Substitutions in an antibody Fv against an AbiEii/AbiGii family protein

The target was a nucleotidyl transferase of the AbiEii/AbiGii toxin family, from Myxococcota.

Target sequence: MLDSTPTSGATPRSRSASRPPGRWRRWCGRWRTPMDLPSDLIDLLAEFADEKVEYLLVGGLALALHGLPRFTKDADLWIRDEPENLGRATRALEAFGAPRTTVESLRSAAGLDVVWMGNPPARIDMMKAIPGGDFAQAWATREVVDVGEVAVCLVGRRELIRLKRASGRPQDLIDADRLERSSAD

Starting Fv, numbered sequentially along each chain: VH: EVQLVESGGGVVQPGGSLRLSCVASGFTFELHRMNWVRQAPGKGLEWVAFVTKDLGLQYYAESVRGRFTISRDDSKNTVFLQMDSLRPEDTAIYYCAKDNNRSEYRREGQPRFHWGQGTLVTVSS VL: QSALTQPASVSGSPGQSITISCTGTSSDDGSLRKLSWYRQHPGEAPKAIIFDGNRRPSGISNRFSGSKFGNTASLTISGLQAEDEADYYCAAGSADQPGLFGGGTKVTVL

Modelled complex:
């Protein structure tokens, strides 16, 4: 049947080191995260995959997927700031059913603007730029993680550390240190 | 079998309020977005509102924004439409509609919307 | 501001083929790619007859087919029968757009 798998252009690989608890492997032979991603987020990322949107999951959920448990329902998506990719992203948002104002805001957003949707306590934030970030560099070292039936484009561990340190916010520096220490093994 | 049963329709004067309910069965309710669609007498279908799943996003047609509120209670498999400041042009049959998830759409070959039977709302003086 | 325009009515004789058009407003990316068609007999709820542009739900006759060309999707009913007399609506894939449903087309069998 028609397959909506790879949108990233790179060969997907499973990241076994981020989620190695034995009970997960023994349960069904499939990877499961200790924190399931929100169902609406999975639907949006499936639309992104269908439209071949280049994006990276960053922020708190990215930390969780790299093995630093965080309680969060917020998602942070870094979208490649290029006209063709933004066209794909807006089509995906429309197919998802995002508000027209959200779609228009993403098209017009500039600099470090954050475009968001959702009601507290859950949000999806979308941005075209991250302080100190270079999308092409981060894209080249991305990890592809299977969550359910969607291959999620995840910012790589070292790039996430670099971005957190470039941010300079106290919590981000703590996160960067934790990520670096956990990678020793 | 998917079943959607709407209730709460009736006759109300302009400016009044009604609350519609739609009780669902035969599917995993919390994994589906839910819609209200209305049809005025002799007219076509008009989408009214929908609510997403865990994000809880609520969307409204411009004609009802600020007057209607969609909500859901996943523990009761029920979606609601609170209708305030009702106008004669709100007179319609109101249908509840299940929005199929991607697995049902792609793998099982099922249509995107499954419709209830509808409940009639009449706004007249 | 419906984004989907349908003719108000279409008619045909038994055994003929008829086509109902549904024209969108976007010309750039084929916004009609996941379009659905719903049939509504008098006094009944709408029922899907085409989804994902050209797929038929189980139980829908192969006399119904969907297609698109450019900015226009079409529903074709071949071998027209009396029970095809109904209202037909096209619908876009997004729930929050003002033109989610077309205005409807009344099909009359002569």
């Amino acid at each position: 049947m028609l397959d909506s798998t790879p949108t990233s252009g790179a060969t997907p690989r499973s990241r076994s080191a981020s989620r190695p608890p034995g009970r997960w492997r023994r349960w069904c032979g499939r990877w499961r995260t200790p924190m399931d991603l929100p169902s609406d987020l999975i639907d949006l990322l499936a639309e992104f995959a269908d439209e071949k949107v280049e994006y990276l999951l960053v922020g708190g959920l990215a930390l969780a997927l790299h093995g630093l448990p965080r309680f969060t329902k917020d998602a942070d998506l870094w979208i490649r700031d290029e006209p063709e990719n933004l066209g794909r992203a807006t089509r995906a948002l429309e197919a998802f059913g995002a508000p027209r104002t959200t779609v228009e805001s993403l098209r017009s957003a500039a600099g470090l603007d954050v475009v968001w949707m959702g009601n507290p306590p859950a949000r999806i934030d979308m941005m075209k730029a991250i302080p100190g970030g270079d999308f092409a560099q981060a894209w080249a070292t991305r990890e592809v993680v299977d969550v359910g039936e969607v291959a999620v484009c995840l910012v790589g561990r070292r790039e996430l550390i670099r971005l957190k340190r470039a941010s300079g916010r106290p919590q981000d520096l703590i996160d960067a240190d934790r990520l670096e220490r956990s990678s020793a093994d | 079998e998917v079943q959607l049963v709407e209730s709460g329709g009736g006759v109300v004067q302009p400016g009044g309020s009604l609350r519609l309910s739609c009780v669902a069965s035969g599917f995993t309710f919390e994994l589906h977005r839910m819609n209200w669609v209305r049809q005025a007498p002799g007219k076509g279908l008009e989408w009214v509102a929908f609510v997403t799943k865990d994000l809880g996003l609520q969307y409204y047609a411009e004609s009802v924004r600020g007057r209607f509120t969609i909500s859901r209670d996943d523990s009761k498999n029920t979606v609601f439409l609170q209708m305030d400041s009702l106008r004669p042009e709100d007179t319609a049959i109101y249908y509840c509609a299940k929005d199929n998830n991607r697995s049902e759409y792609r793998r099982e070959g099922q249509p995107r919307f499954h419709w209830g039977q509808g409940t009639l709302v009449t706004v007249s003086s | 501001q419906s984004a989907l325009t349908q003719p108000a009515s279409v008619s045909g004789s038994p055994g003929q083929s008829i086509t109902i058009s549904c024209t969108g407003t976007s010309s750039d990316d084929g916004s009609l790619r996941k379009l659905s068609w719903y049939r509504q007999h008098p006094g009944e709820a709408p029922k899907a007859i085409i989804f994902d542009g050209n797929r038929r739900p189980s139980g829908i006759s192969n006399r119904f087919s969907g297609s698109k060309f450019g900015n226009t999707a079409s529903l074709t009913i071949s071998g027209l029968q009396a029970e095809d007399e109904a209202d037909y609506y096209c619908a876009a894939g997004s729930a929050d757009q003002p033109g989610l449903f077309g205005g409807g087309t009344k099909v009359t069998v002569l």

All structures and binding outcomes described here were predicted by computation rather than measured.

The first variant was heavy F50->Y/heavy R112->I/light R33->N. Heavy F50 had rested on target G97, heavy R112 had grazed target A95, and light R33 had formed a salt bridge with target E51. Swapping in the three left a far weaker predicted binder, so the starting design remained the current lead. No reliable complex emerged, and no single substitution could be blamed.

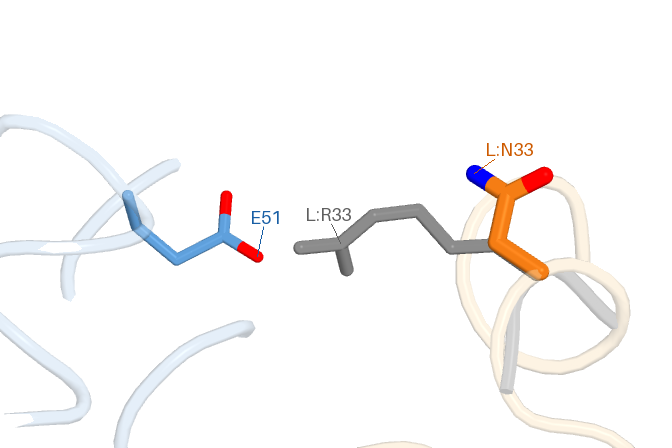
Light R33->N near target E51, with the variant laid onto the earlier pose (old side chain gray, new one orange, target residues blue). The close-ups each come from a single predicted structure, whose polar contacts are dashed; a bond that most other predictions lack is treated as absent in the text.

Heavy L31->Q replaced a CDR-H1 leucine that only brushed target S39. The variant looked like neither a better nor a worse binder in the model and was not kept. Glutamine touched the serine just as lightly.

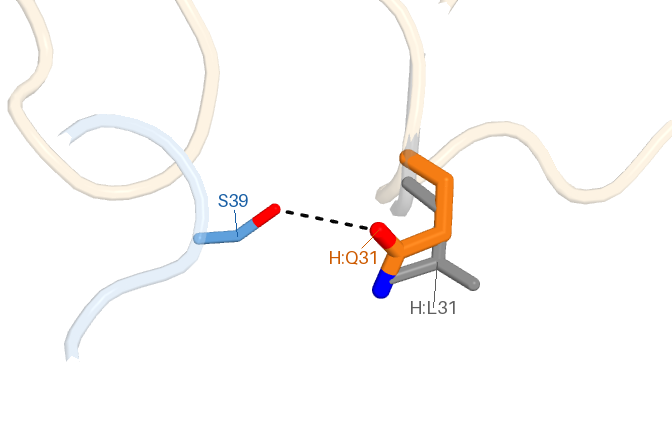
Heavy L31->Q beside target S39.

Heavy K53->Q was tried in CDR-H2, where lysine had hydrogen-bonded to target S39, lain against D40 and formed a salt bridge with D43. Predicted binding rose, and the variant became the current lead. Glutamine kept the first two contacts and hydrogen-bonded to target D43, while heavy L55 gained a backbone bond to target N119. The shorter side chain may have seated the loop better, although light R33 lost its salt bridge.

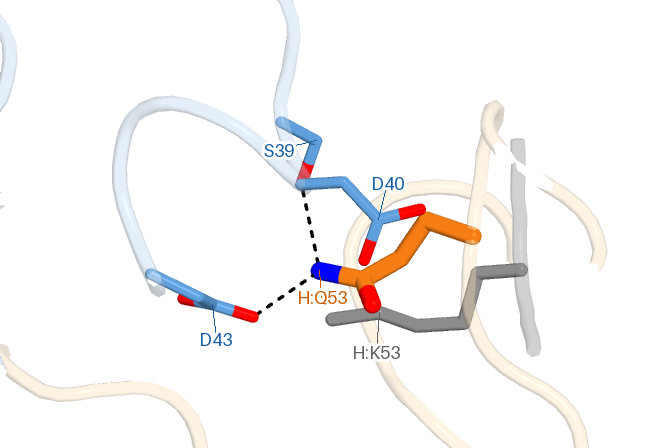
Heavy K53->Q with target S39, D40 and D43.

Next evaluated was heavy T52->R, at a threonine hydrogen-bonded to target D40. The result was a looser predicted binder than the current lead. Yet arginine formed salt bridges with target D40 and D43 and bonded to the F96 backbone, so the contacts did not explain the loss.

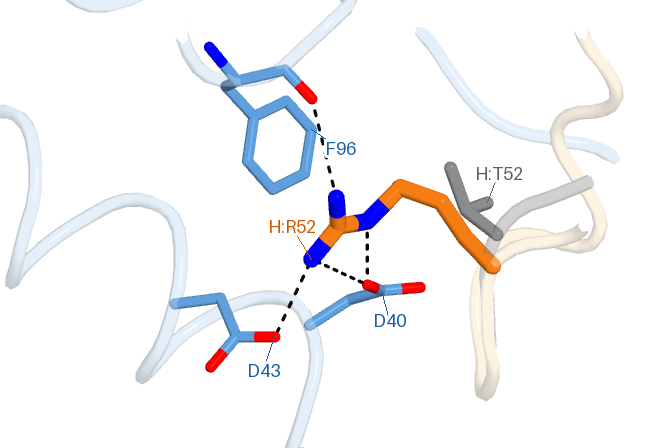
Heavy T52->R with target D40, D43 and F96.

The binder was changed by light S94->R, at a CDR-L3 serine that skimmed target A95. What followed for predicted binding was impairment. Arginine only grazed target E94, apparently adding bulk without finding a firm partner.

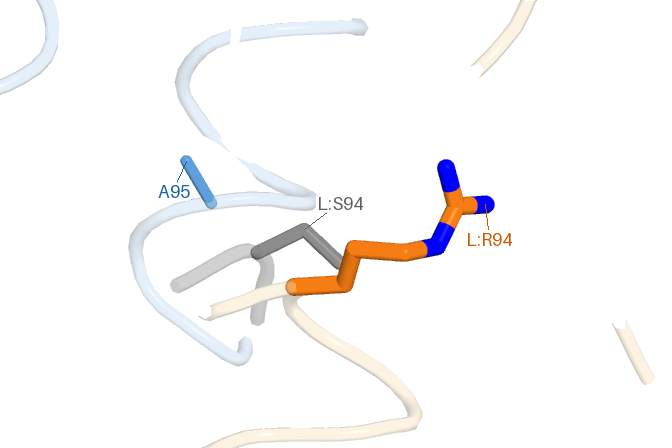
Light S94->R near target A95.

Heavy T52->K/D54->N/L57->F altered CDR-H2, where the threonine had bonded to target D40, the aspartate to the backbone of target S39 and D40, and the leucine had leaned on target F96 and P99. Against the current lead, the variant was predicted to bind far more weakly. It found no dependable placement, leaving the cause unresolved.

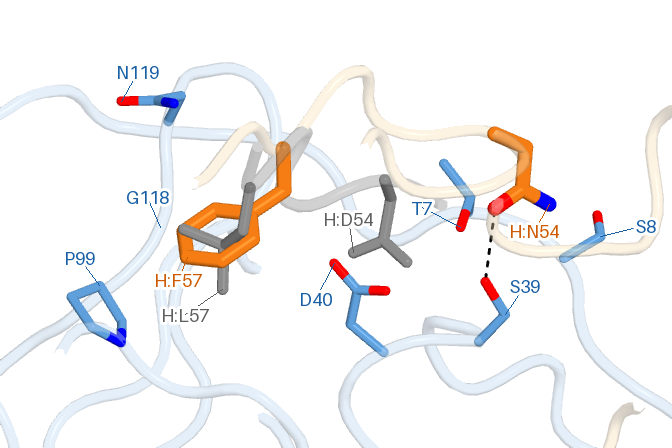
Heavy D54->N/L57->F with target residues including S39, D40, P99, G118 and N119.

Heavy R102->F removed a CDR-H3 arginine that lay against target A46 and paired with D50. Swapping in phenylalanine left a far weaker predicted binder, with no trustworthy complex. A large aromatic ring may have suited this acidic helix poorly.

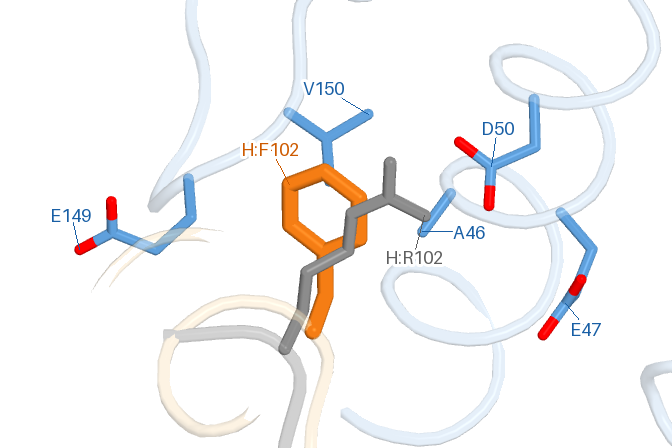
Heavy R102->F with target A46, E47, D50, E149 and V150.

Heavy E30->H/L55->V/R102->L changed that same arginine, a glutamate without lasting contacts, and a leucine nestled among target D40, F96, G118, A122, R123 and I124. In the model it looked like a far worse binder than the current lead. It could not be placed with confidence. Valine may have been too short for the leucine's pocket, but its effect was not isolated.

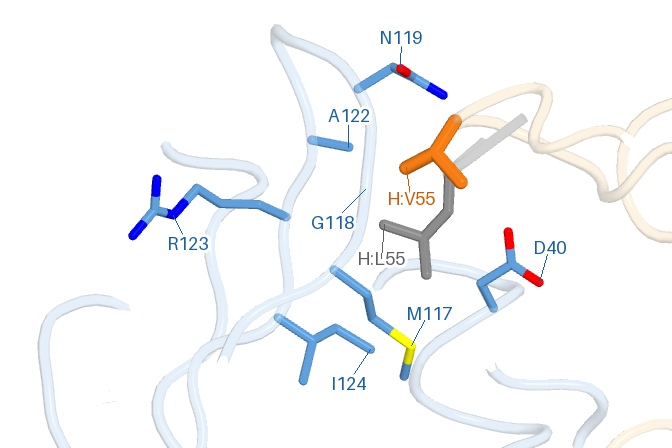
Heavy L55->V, laid onto the earlier pose, among target residues including D40, G118, A122 and I124.

Heavy T52->R/heavy D54->E/light D96->E was tried next. The two heavy residues had bonded around target S39 and D40, while light D96 had rested on target E94. Modelled binding rose, making this the current lead. Arginine again bridged to target D40 and D43, heavy E54 kept the backbone bonds and added packing against target P38 and S39, and light E96 made only glancing contacts. Since the arginine alone had been unfavorable, one or both glutamates probably made the difference, perhaps by accommodating it.

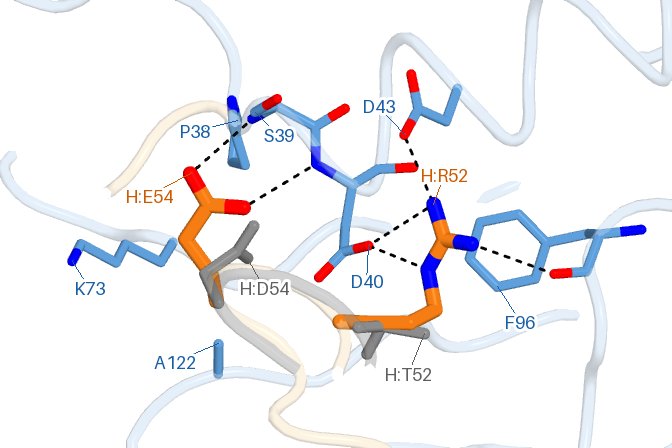
Heavy T52->R/D54->E with target residues including P38, S39, D40, D43 and F96.

Evaluation turned to heavy L31->I, where the leucine's backbone now bonded to target S39. The variant was predicted to bind about as tightly as the current lead and was set aside. Isoleucine traded that bond for packing on the serine, seemingly an even exchange.

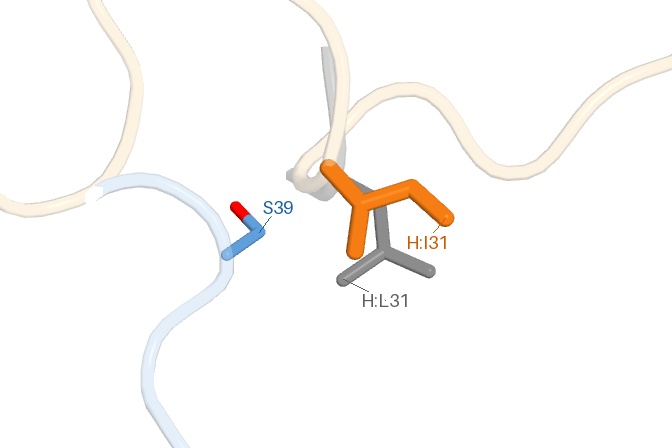
Heavy L31->I beside target S39.

The same leucine, with its backbone bond to target S39, was changed by heavy L31->K. Predicted binding was enhanced, and the lysine was carried forward. It lay against the serine, and light R33 regained its salt bridge with target E51. Because isoleucine had packed similarly without benefit, and glutamine had not helped either, positive charge near an acidic surface may have mattered.

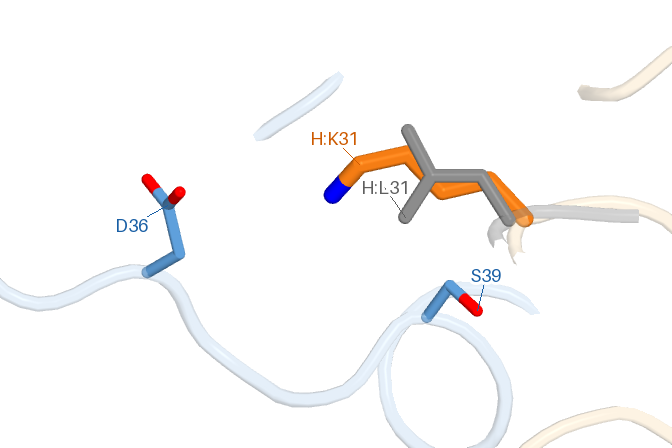
Heavy L31->K with target D36 and S39.

Light A95->V enlarged a CDR-L3 residue that scarcely reached target A95. Variant and current lead were predicted to bind about the same, so alanine stayed. Valine rested on target E94, a contact that apparently added little.

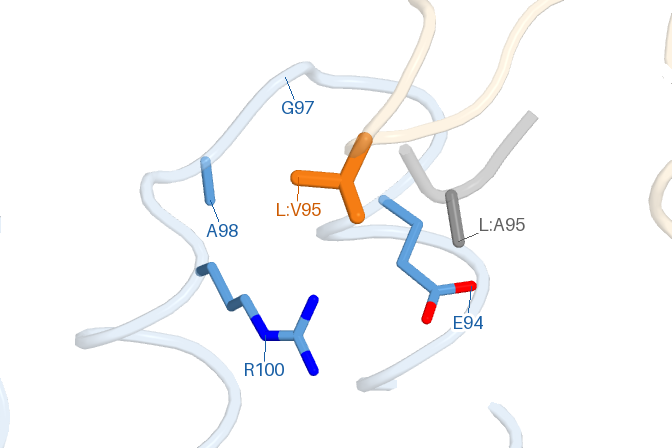
Light A95->V near target E94, G97, A98 and R100, with the old binder laid onto the new pose.

Heavy H32->Y replaced a CDR-H1 histidine with no lasting target contact. Swapping in tyrosine left a weaker predicted binder. It made no lasting contact either, so the interface offered no explanation.

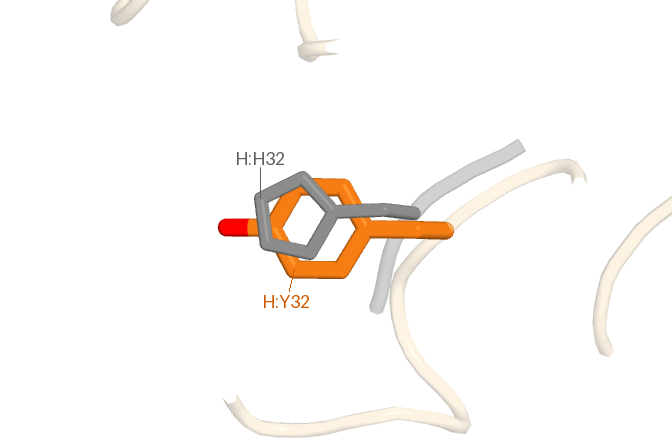
Heavy H32->Y, with no target residue near enough to draw.

Heavy L55->M/heavy S103->K/light R33->L changed the pocket leucine, a serine brushing target G148 and E149, and the arginine paired with target E51. The modelled variant looked like a far worse binder than the current lead. The Fv shifted, methionine merely grazed target P121 and A122, and the other new side chains found no stable partners. Heavy K31, R52 and Q53 also lost contacts. Leaving the pocket was a plausible cause, though not an isolated one.

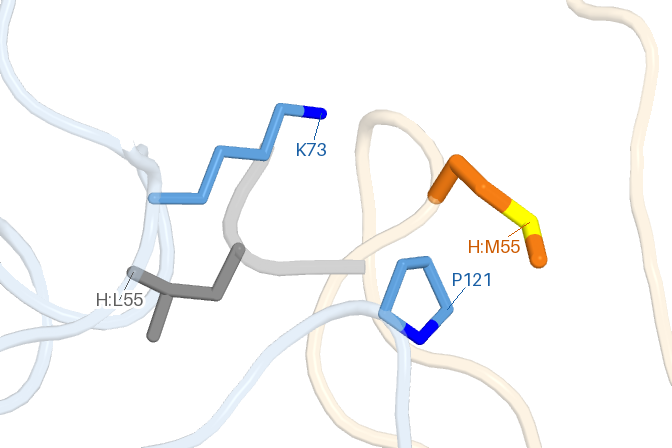
Heavy L55->M near target K73 and P121, with the old binder laid onto the new pose.

Heavy E54->T/R102->N/R107->H was then tried. The glutamate had held the backbone of target S39 and D40, and the arginines had paired with target D50 and E149, respectively. Predicted binding dropped sharply. No reliable complex remained, perhaps because two loops lost polar anchors at once.

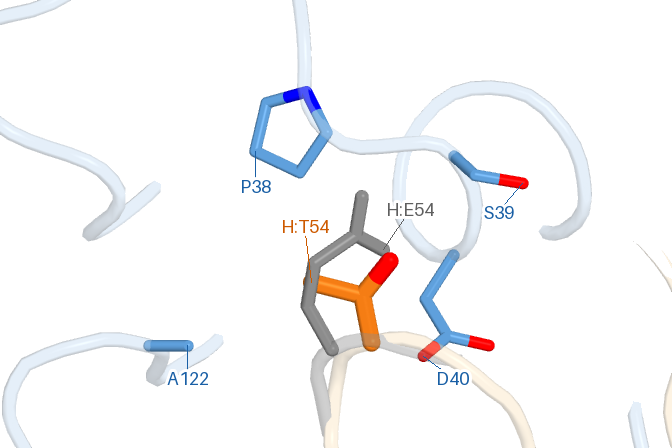
Heavy E54->T with target P38, S39, D40 and A122.

Next under evaluation was heavy R33->A/heavy R102->P/heavy S103->L/light G99->M. Heavy R102 had engaged target A46, D50 and E149, heavy R33 and S103 had made only faint contacts, and light G99 had no stable one. The result was a tighter predicted binder, which became the current lead. In a shifted pose, proline lay against target D43, A46 and E47, and leucine against target E149 and V150, while heavy R106 gained a salt bridge with target E47. The alanine and methionine made no steady contact. Arginine at heavy 102 was thus replaceable in this setting, possibly because new packing compensated, but no one substitution could be credited.

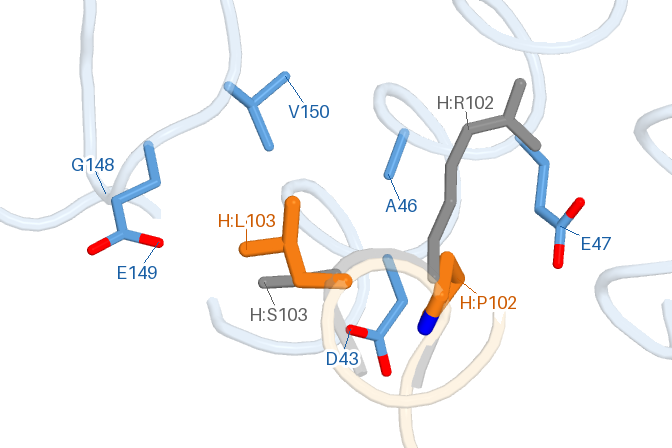
Heavy R102->P/S103->L with target D43, A46, E47, G148, E149 and V150, the old binder laid onto the new pose.

The binder was changed by light Q97->S, at a CDR-L3 position without a steady target partner. Impairment of predicted binding followed. Serine had no partner either, but heavy Q53, E54 and Y59 lost hydrogen bonds as other contacts formed, suggesting an indirect effect.

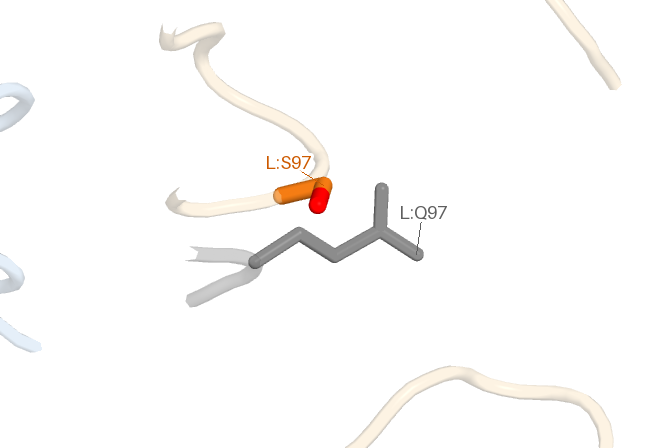
Light Q97->S, with no target residue near enough to draw.

The best design therefore carried heavy L31->K/R33->A/T52->R/K53->Q/D54->E/R102->P/S103->L and light D96->E/G99->M. It was predicted to bind far better than the starting Fv, through a confidently modelled interface.

Final sequence: VH: EVQLVESGGGVVQPGGSLRLSCVASGFTFEKHAMNWVRQAPGKGLEWVAFVRQELGLQYYAESVRGRFTISRDDSKNTVFLQMDSLRPEDTAIYYCAKDNNPLEYRREGQPRFHWGQGTLVTVSS VL: QSALTQPASVSGSPGQSITISCTGTSSDDGSLRKLSWYRQHPGEAPKAIIFDGNRRPSGISNRFSGSKFGNTASLTISGLQAEDEADYYCAAGSAEQPMLFGGGTKVTVL

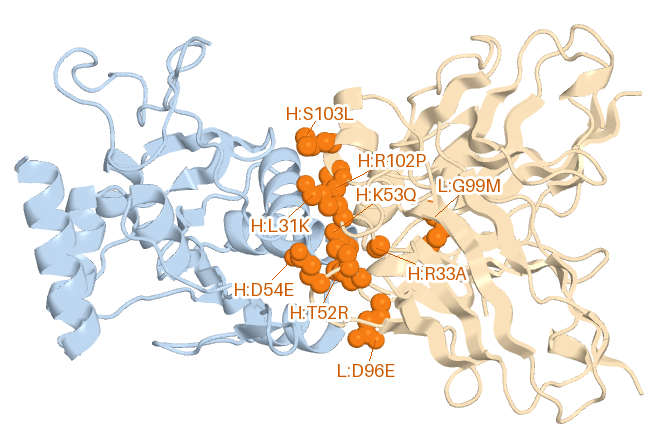
The final complex, with the target pale blue, the binder pale orange and side chains that differ from the start as orange spheres.

The predictions favored an interface built around CDR-H2. Heavy L55 filled the pocket lined by target F96, M117, A122 and I124. Around target S39, D40 and D43, the preferred side chains were polar: glutamine at heavy 53, lysine at heavy 31, and arginine at heavy 52, which appeared in an improved variant only alongside glutamates at heavy 54 and light 96. Heavy L57 and Y59 covered target P99. In CDR-H3, compact heavy P102 and nonpolar L103 supplied packing, while basic heavy R106, light R33 and light K34 met the acidic stretch of target E47, D50 and E51.

The predictions argued against phenylalanine at heavy 102, arginine at light 94, and combinations that replaced heavy L55 or removed several polar anchors together. They also cautioned against treating positions without contacts as free to change, since substitutions at heavy H32 and light Q97 each weakened predicted binding.